Researcher: The binder covers a mostly helical surface of RecX, a regulatory protein from Prevotellamassilia, where exposed hydrophobic side chains lie among charged ones.

The target sequence is MNNPLFWAAKLCAAREYCSDDIRRKLIQKSIAPKEADELCRQLKEKGFLDDQRYARAYVADKYRFNHWGRVKIRFMLRSKRLPEELIDEALAGIDEEAYLEALGDFLIGRLKTLGDKATEEDAWKVARSAINRGYESALVAKVMEERVSKFLKEQED

The starting minibinder is LRQSFRSALLTLAEEYAEEAKEHGSEAALEAYERFVSIARSTDDLDEIGSAKDTFMEPMFGIELKLEEEEDDDE

Modelled complex:
């Protein structure tokens, strides 16, 4: 491959990548691992790669547009070899109160689509959907107790 | 809800373990067995919840692997 730094910089100019993404693409193009590491260092120095910037953008995108919870986002960022400190910082950018409200609204909204006599069993089926989106299981249980149990109890009365 | 919390998470884990068998994920089946052991050995809801979240990692890994196979062509 001719001029791998230019090739990789062109990729980074087109969209955001983390260092591990570019490293793997370079190795797939038969660049030796040590050379790929040096190329990533140069790309970071020039501002084409910034793993903190990447993590922040990833969290914002997946939370806002894919409606993922933090467990799923964290797993996906770990699979990209991002350090835990960067992942923690990026996830902390999600407002905790808004996160809890979105989860509660999701649970109640899904329950309402099941009809007027949704049961506690139905509530736990909806909880599976939230856990599958990556919301923390203990948090889902707490929101179930606080919002959904009261909702179902009022429905019976 | 505390008693139904353990039961609900165990039921959900069984559903995910069935999916893991279909995809041949040994890691997900091992994680299922570890979760079940923890869920039956404690009444601490935060511990049970944390164990369940750890079990979700192999399931997210299956989803990621399938997406990578579809997107290999750039």
């Amino acid at each position: 491959m001719n001029n791998p730094l230019f090739w990789a910089a062109k990729l980074c100019a087109a969209r955001e990548y983390c260092s591990d993404d570019i490293r793997r693409k370079l190795i797939q193009k038969s660049i030796a691992p040590k050379e790929a590491d040096e190329l990533c260092r140069q790309l970071k120095e020039k501002g084409f790669l910034d793993d903190q910037r990447y993590a922040r953008a990833y969290v914002a995108d997946k939370y806002r547009f894919n409606h993922w919870g933090r467990v799923k986002i964290r797993f996906m960022l770990r699979s990209k070899r991002l350090p835990e400190e960067l992942i923690d910082e990026a996830l902390a950018g999600i407002d905790e109160e808004a996160y809890l409200e979105a989860l509660g609204d999701f649970l109640i909204g899904r329950l309402k689509t099941l009809g007027d006599k949704a049961t506690e069993e139905d509530a736990w089926k909806v909880a599976r959907s939230a856990i599958n989106r990556g919301y923390e299981s203990a948090l889902v249980a707490k929101v179930m107790e606080e919002r959904v149990s009261k909702f179902l109890k009022e429905q019976e009365d | 809800l505390r008693q139904s919390f353990r039961s609900a998470l165990l039921t959900l884990a069984e559903e995910y373990a069935e999916e893991a068998k279909e995809h041949g994920s040994e890691a997900a089946l091992e994680a299922y067995e570890r979760f079940v052991s923890i869920a039956r050995s404690t009444d601490d809801l935060d511990e049970i919840g944390s164990a369940k979240d750890t079990f979700m990692e192999p399931m997210f890994g299956i989803e990621l692997k399938l997406e990578e196979e579809e997107d290999d062509d750039e």

How do they meet?

Modeller: All structures and binding effects here are predicted, not measured. The binder's helix 1 lies along target W124 and R128. Its helix 3 covers target V71, K72, F75 and M76 and reaches I131 and S137. Each variant is compared with the template, the best design so far.

Researcher: What does F60Q/L64K/E68A do? In helix 3, F60 rests on target V71, K72 and F75, L64 meets M76, and E68 grazes R24.

Modeller: It brings a large predicted loss, with no reliable placement of the binder. Two polar replacements probably strip away the cover over a hydrophobic patch, though the three substitutions cannot be separated.

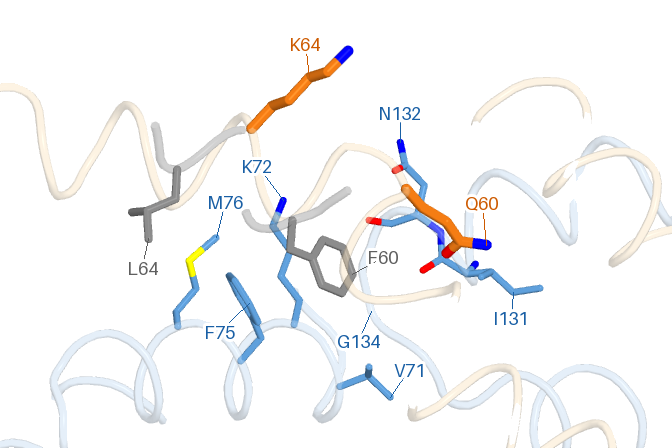
F60Q/L64K laid onto the earlier pose near target V71, K72, F75 and M76, with old side chains gray, new ones orange and target residues blue. Each close-up shows one of several predicted models, with close polar atoms joined by dashes; the text follows the consensus of the predictions, so the two can differ.

Researcher: And I38V, in helix 2, where I38 has no lasting target contact?

Modeller: Predicted binding is unchanged. V38 also stays off the target, while binder E63 picks up target M76. One methyl group seems to matter little here.

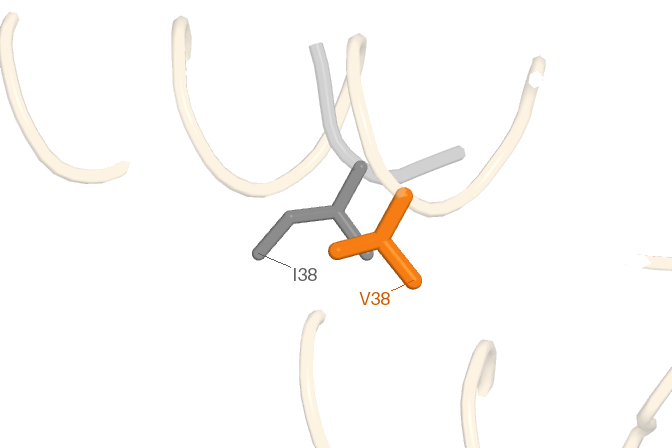
I38V, with no target residue close enough to draw.

Researcher: How about L1H/K52Y/F60Y? L1, in the opening loop, touches target E120 and E145; K52, in helix 3, touches S137; and F60 covers the patch around F75.

Modeller: Predicted binding holds level. H1 only brushes target W124 and E145, and Y52 lies against I131. Y60 keeps the contacts of F60, suggesting that either aromatic ring fits.

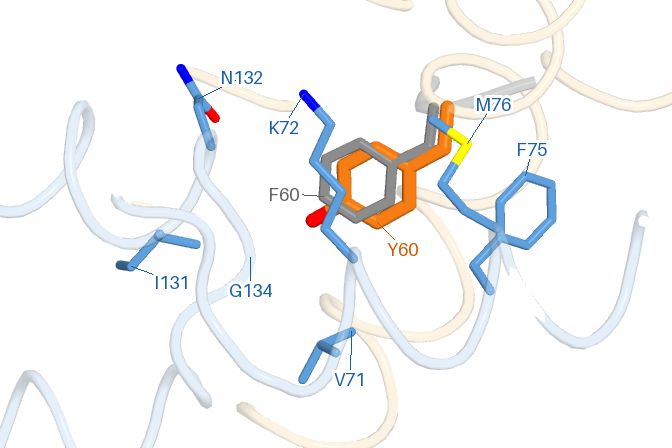
F60Y beside target V71, K72 and F75.

Researcher: What about S4K/E57T? S4, in helix 1, skims target E120 and W124, and E57, in helix 3, leans on F75.

Modeller: Predicted binding is reduced, and the pose becomes uncertain. Short, branched threonine may reach F75 poorly or weaken the helix, but this pair alone cannot assign the loss.

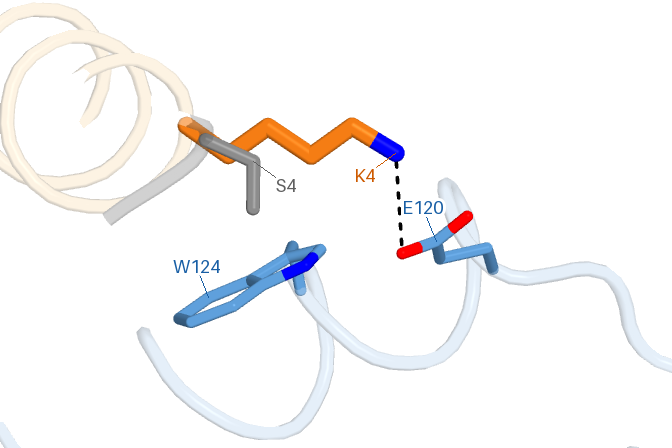
S4K near target E120 and W124.

Researcher: Take D46N/K52M, both in helix 3. D46 just reaches target A138, and K52 sits against S137.

Modeller: That gives a large predicted gain and becomes the template. N46 lightly touches target A138 and K142, and M52 stays on S137. Contacts change too little to explain it. Removing two charges may make this face easier to bury, with neither substitution isolated.

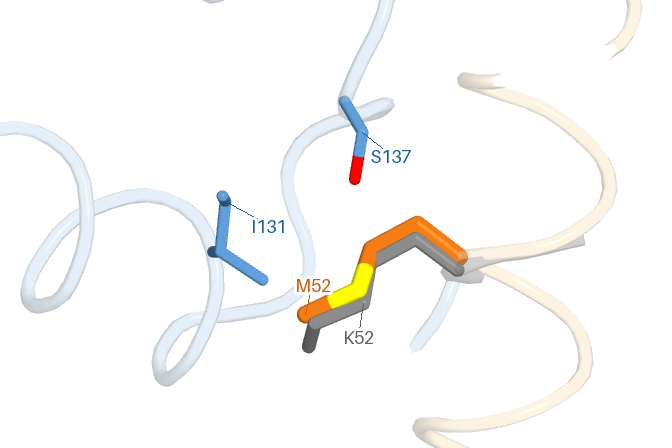
K52M beside target I131 and S137.

Researcher: What follows from A8S/N46Q? A8, in helix 1, contacts target W124, while N46 grazes A138 and K142.

Modeller: There is no predicted change. S8 stays on W124, and Q46 brushes only A138. Binder S4 gains W124 and M52 gains I131, while E15 loses its salt bridge to target R128. These modest exchanges may balance out.

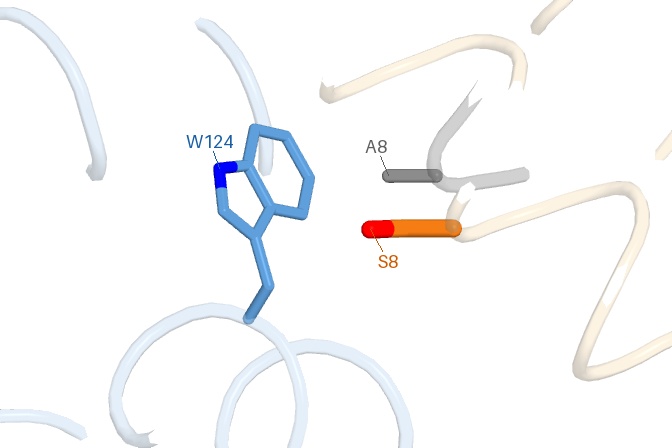
A8S beside target W124.

Researcher: And E19G/L45K/E63I? E19, in helix 1, now has no stable contact. In helix 3, L45 skims target A138 and E63 forms a salt bridge with K72.

Modeller: The result is a predicted loss. K45 pairs with target E145, but I63 gives up K72 and G19 makes no lasting contact. The lost charge pair, or a helix loosened by glycine, could outweigh the new bridge.

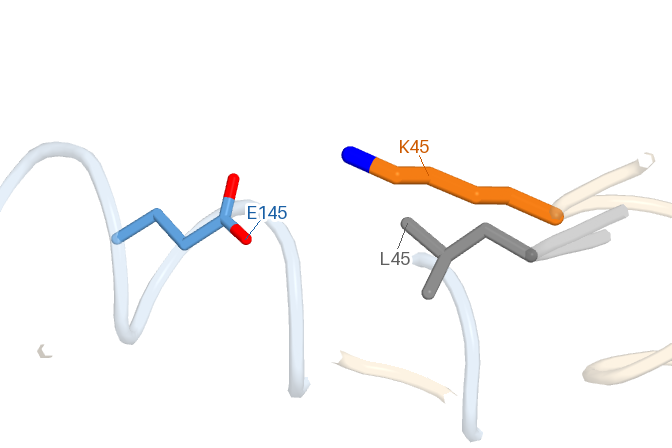
L45K beside target E145.

Researcher: Consider L12Y/E15P/L45V. In helix 1, L12 lies on target R128 and I131, and E15 pairs with R128. L45 lightly touches A138.

Modeller: Predicted binding is reduced. Y12 keeps R128 but leaves I131, which binder M52 picks up. V45 settles against A138, and P15 loses the salt bridge. Proline is the likeliest cause, since it lacks the backbone NH that a helix needs for hydrogen bonding.

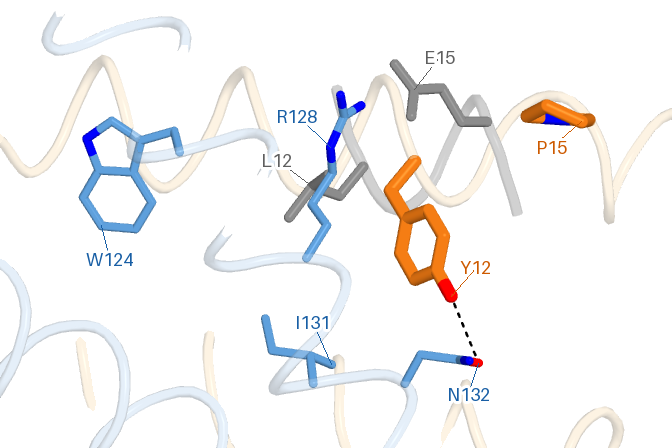
L12Y/E15P near target W124, R128, I131 and N132.

Researcher: What if the same E15, paired with target R128, undergoes E15D alone?

Modeller: Predicted binding stays the same. D15 keeps the bridge, so the flexible arginine apparently accommodates a shorter acid. Binder L64 also gains target F75.

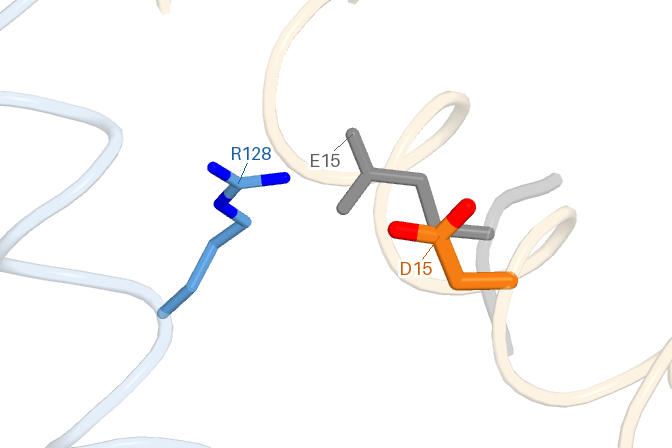
E15D beside target R128.

Researcher: How does F5M/E57L fare? F5, in helix 1, contacts target W124, S137 and A141. E57 rests on F75 and now pairs with R78.

Modeller: It makes neither a predicted gain nor a loss. M5 keeps the same partners, and L57 holds F75 without the salt bridge. Nonpolar bulk may suffice at both sites, although opposing effects could cancel.

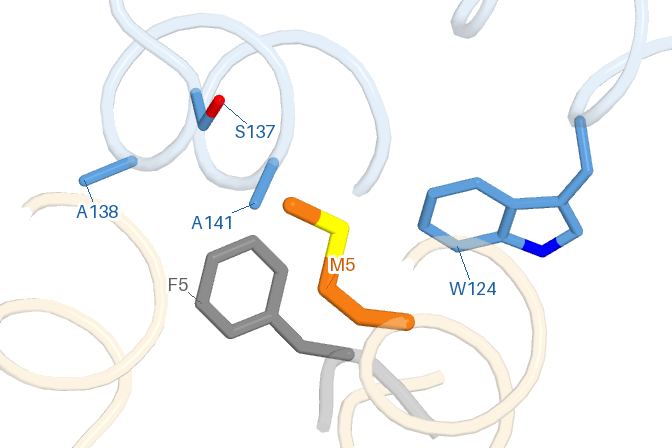
F5M among target W124, S137, A138 and A141.

Researcher: What about Y16K? Y16, in helix 1, now lies against target N132 and hydrogen-bonds to it.

Modeller: Predicted binding is improved, making this the template. K16 keeps the hydrogen bond without the packing. Binder S4 gains target W124, and E15 loses its bridge to R128. A flexible polar chain may suit this spot better than a ring, but the contacts give no clear explanation.

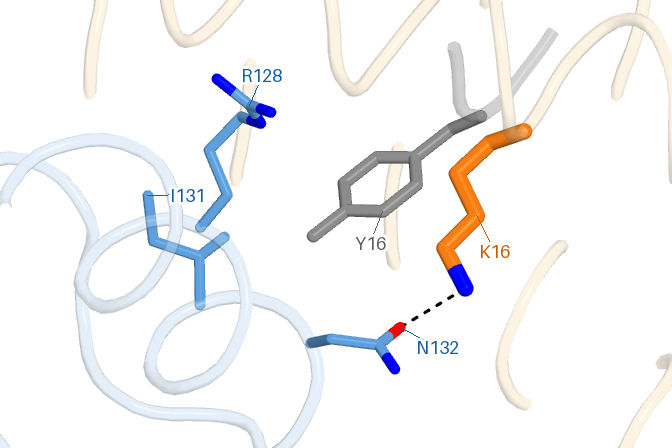
Y16K near target R128, I131 and N132.

Researcher: And S4K by itself, with S4 now resting on target W124?

Modeller: Predicted binding is unchanged. K4 trades that contact for a salt bridge with target E120. This points toward E57T in the earlier S4K/E57T loss, though the template has changed since.

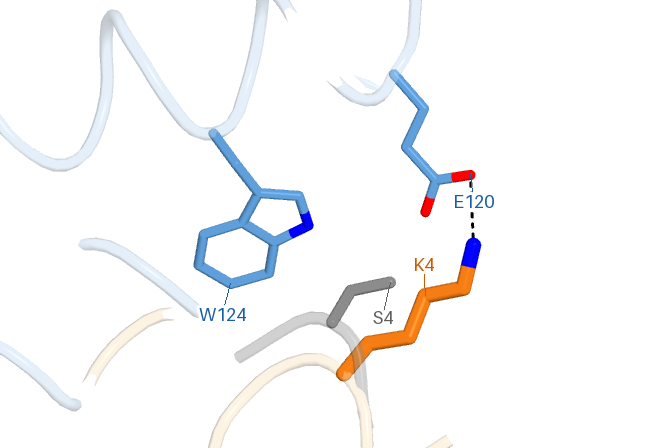
S4K beside target E120 and W124.

Researcher: What does L12Y/L45V/L66A do? L12 contacts target R128 and I131, L45 grazes A138, and L66, in helix 3, has no lasting partner.

Modeller: It yields a predicted gain and is carried forward as the template. Y12 lies on R128 and hydrogen-bonds to target N132, V45 brushes A138 and A141, and A66 stays off the target.

The binder's N-terminal contacts also rearrange. R2 gains target W124 and a salt bridge with E145, while L1 leaves E145, F5 leaves S137 and A8 leaves W124. The new polar contacts may help, though no substitution earns individual credit. The result also supports suspecting proline in L12Y/E15P/L45V.

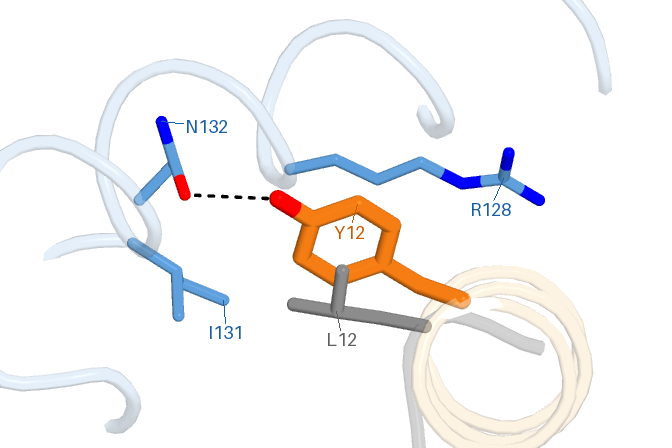
L12Y near target R128, I131 and N132.

Researcher: How about L1F, now that L1 has no stable target contact?

Modeller: Predicted binding is reduced. F1 spreads over target W124, A141, M144 and E145, and binder F5, A8 and V45 gain contacts too. But R2 loses both W124 and E145. The ring seems to displace an arginine that suited this surface better.

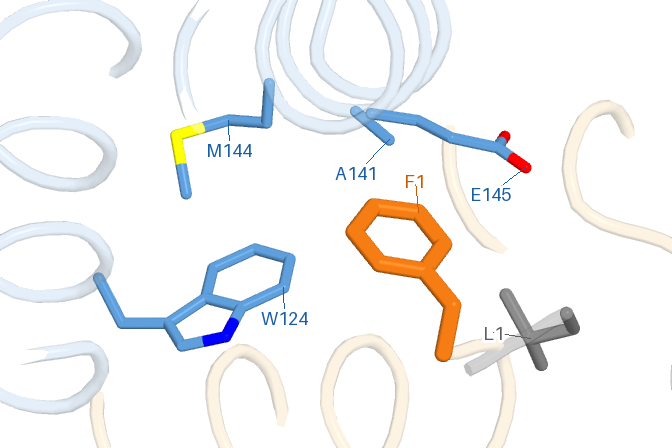
L1F near target W124, A141, M144 and E145, with the old binder laid onto the new pose.

Researcher: And T11I? T11, in helix 1, hydrogen-bonds to target R128.

Modeller: This is a predicted loss. I11 has no hydroxyl and only skims R128. Binder R2 leaves target W124, F5 trades A127 for S137, A8 trades K125 for W124, and Y12 gains I131. The hydrogen bond probably helps position helix 1.

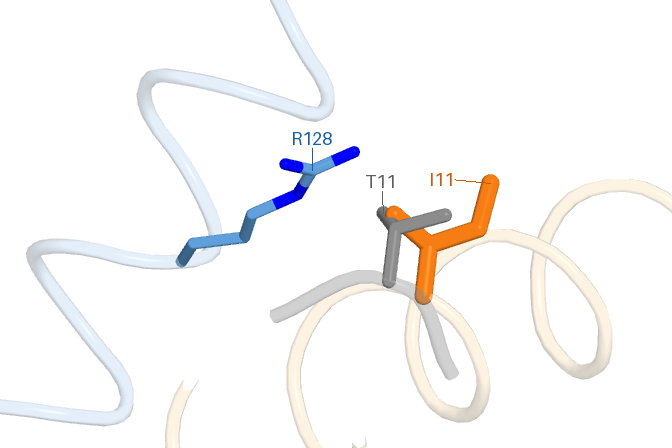
T11I beside target R128.

Researcher: What happens with L1F/Y12L? L1 is off the target, while Y12 lies on R128 and hydrogen-bonds to N132.

Modeller: Again, predicted binding is reduced. L12 contacts R128 and I131 without the hydrogen bond, and F1 takes the same place as before while R2 loses W124 and E145. Since L1F alone gives a predicted loss, the role of Y12L remains unresolved.

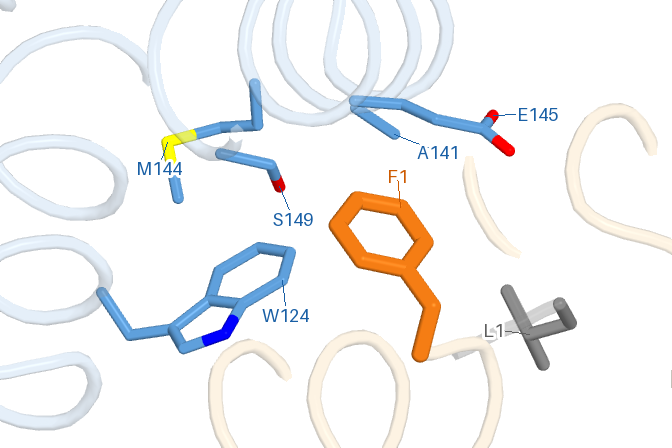
L1F near target W124, A141, M144 and E145, with the old binder superposed on the new pose.

Researcher: Which design is best overall?

Modeller: The one carrying L12Y/Y16K/L45V/D46N/K52M/L66A, with a confidently modelled interface and a large predicted gain over the start.

Its sequence is LRQSFRSALLTYAEEKAEEAKEHGSEAALEAYERFVSIARSTDDVNEIGSAMDTFMEPMFGIELKAEEEEDDDE

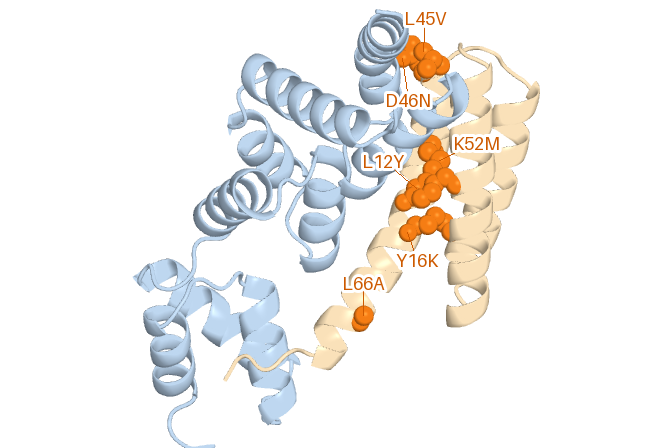
The final complex, with the target pale blue, the binder pale orange and side chains differing from the start as orange spheres.

Researcher: So what does this target want from a binder?

Modeller: On helix 3, the predictions favor an aromatic residue at position 60 over target V71, K72 and F75, with L64 on M76 and E63 paired with K72. Glutamate or leucine at 57 can cover F75. The uncharged pair N46 and M52 is favored near target A138 and S137. Binder D53 hydrogen-bonds to S137 and M56 covers I131, though neither is varied.

At the N-terminal end, they favor R2 against target W124 and E145, a bulky hydrophobic residue at 5 and a small one at 8. Target R128 takes a hydrogen bond from binder T11, an acid at 15 and packing from Y12, which also reaches N132. Lysine is preferred to tyrosine at 16.

They disfavor phenylalanine at 1 and isoleucine at 11. Less certainly, because these come in combinations, they argue against polar replacements at 60 and 64, threonine at 57, losing the acid at 63, and proline or glycine within helix 1.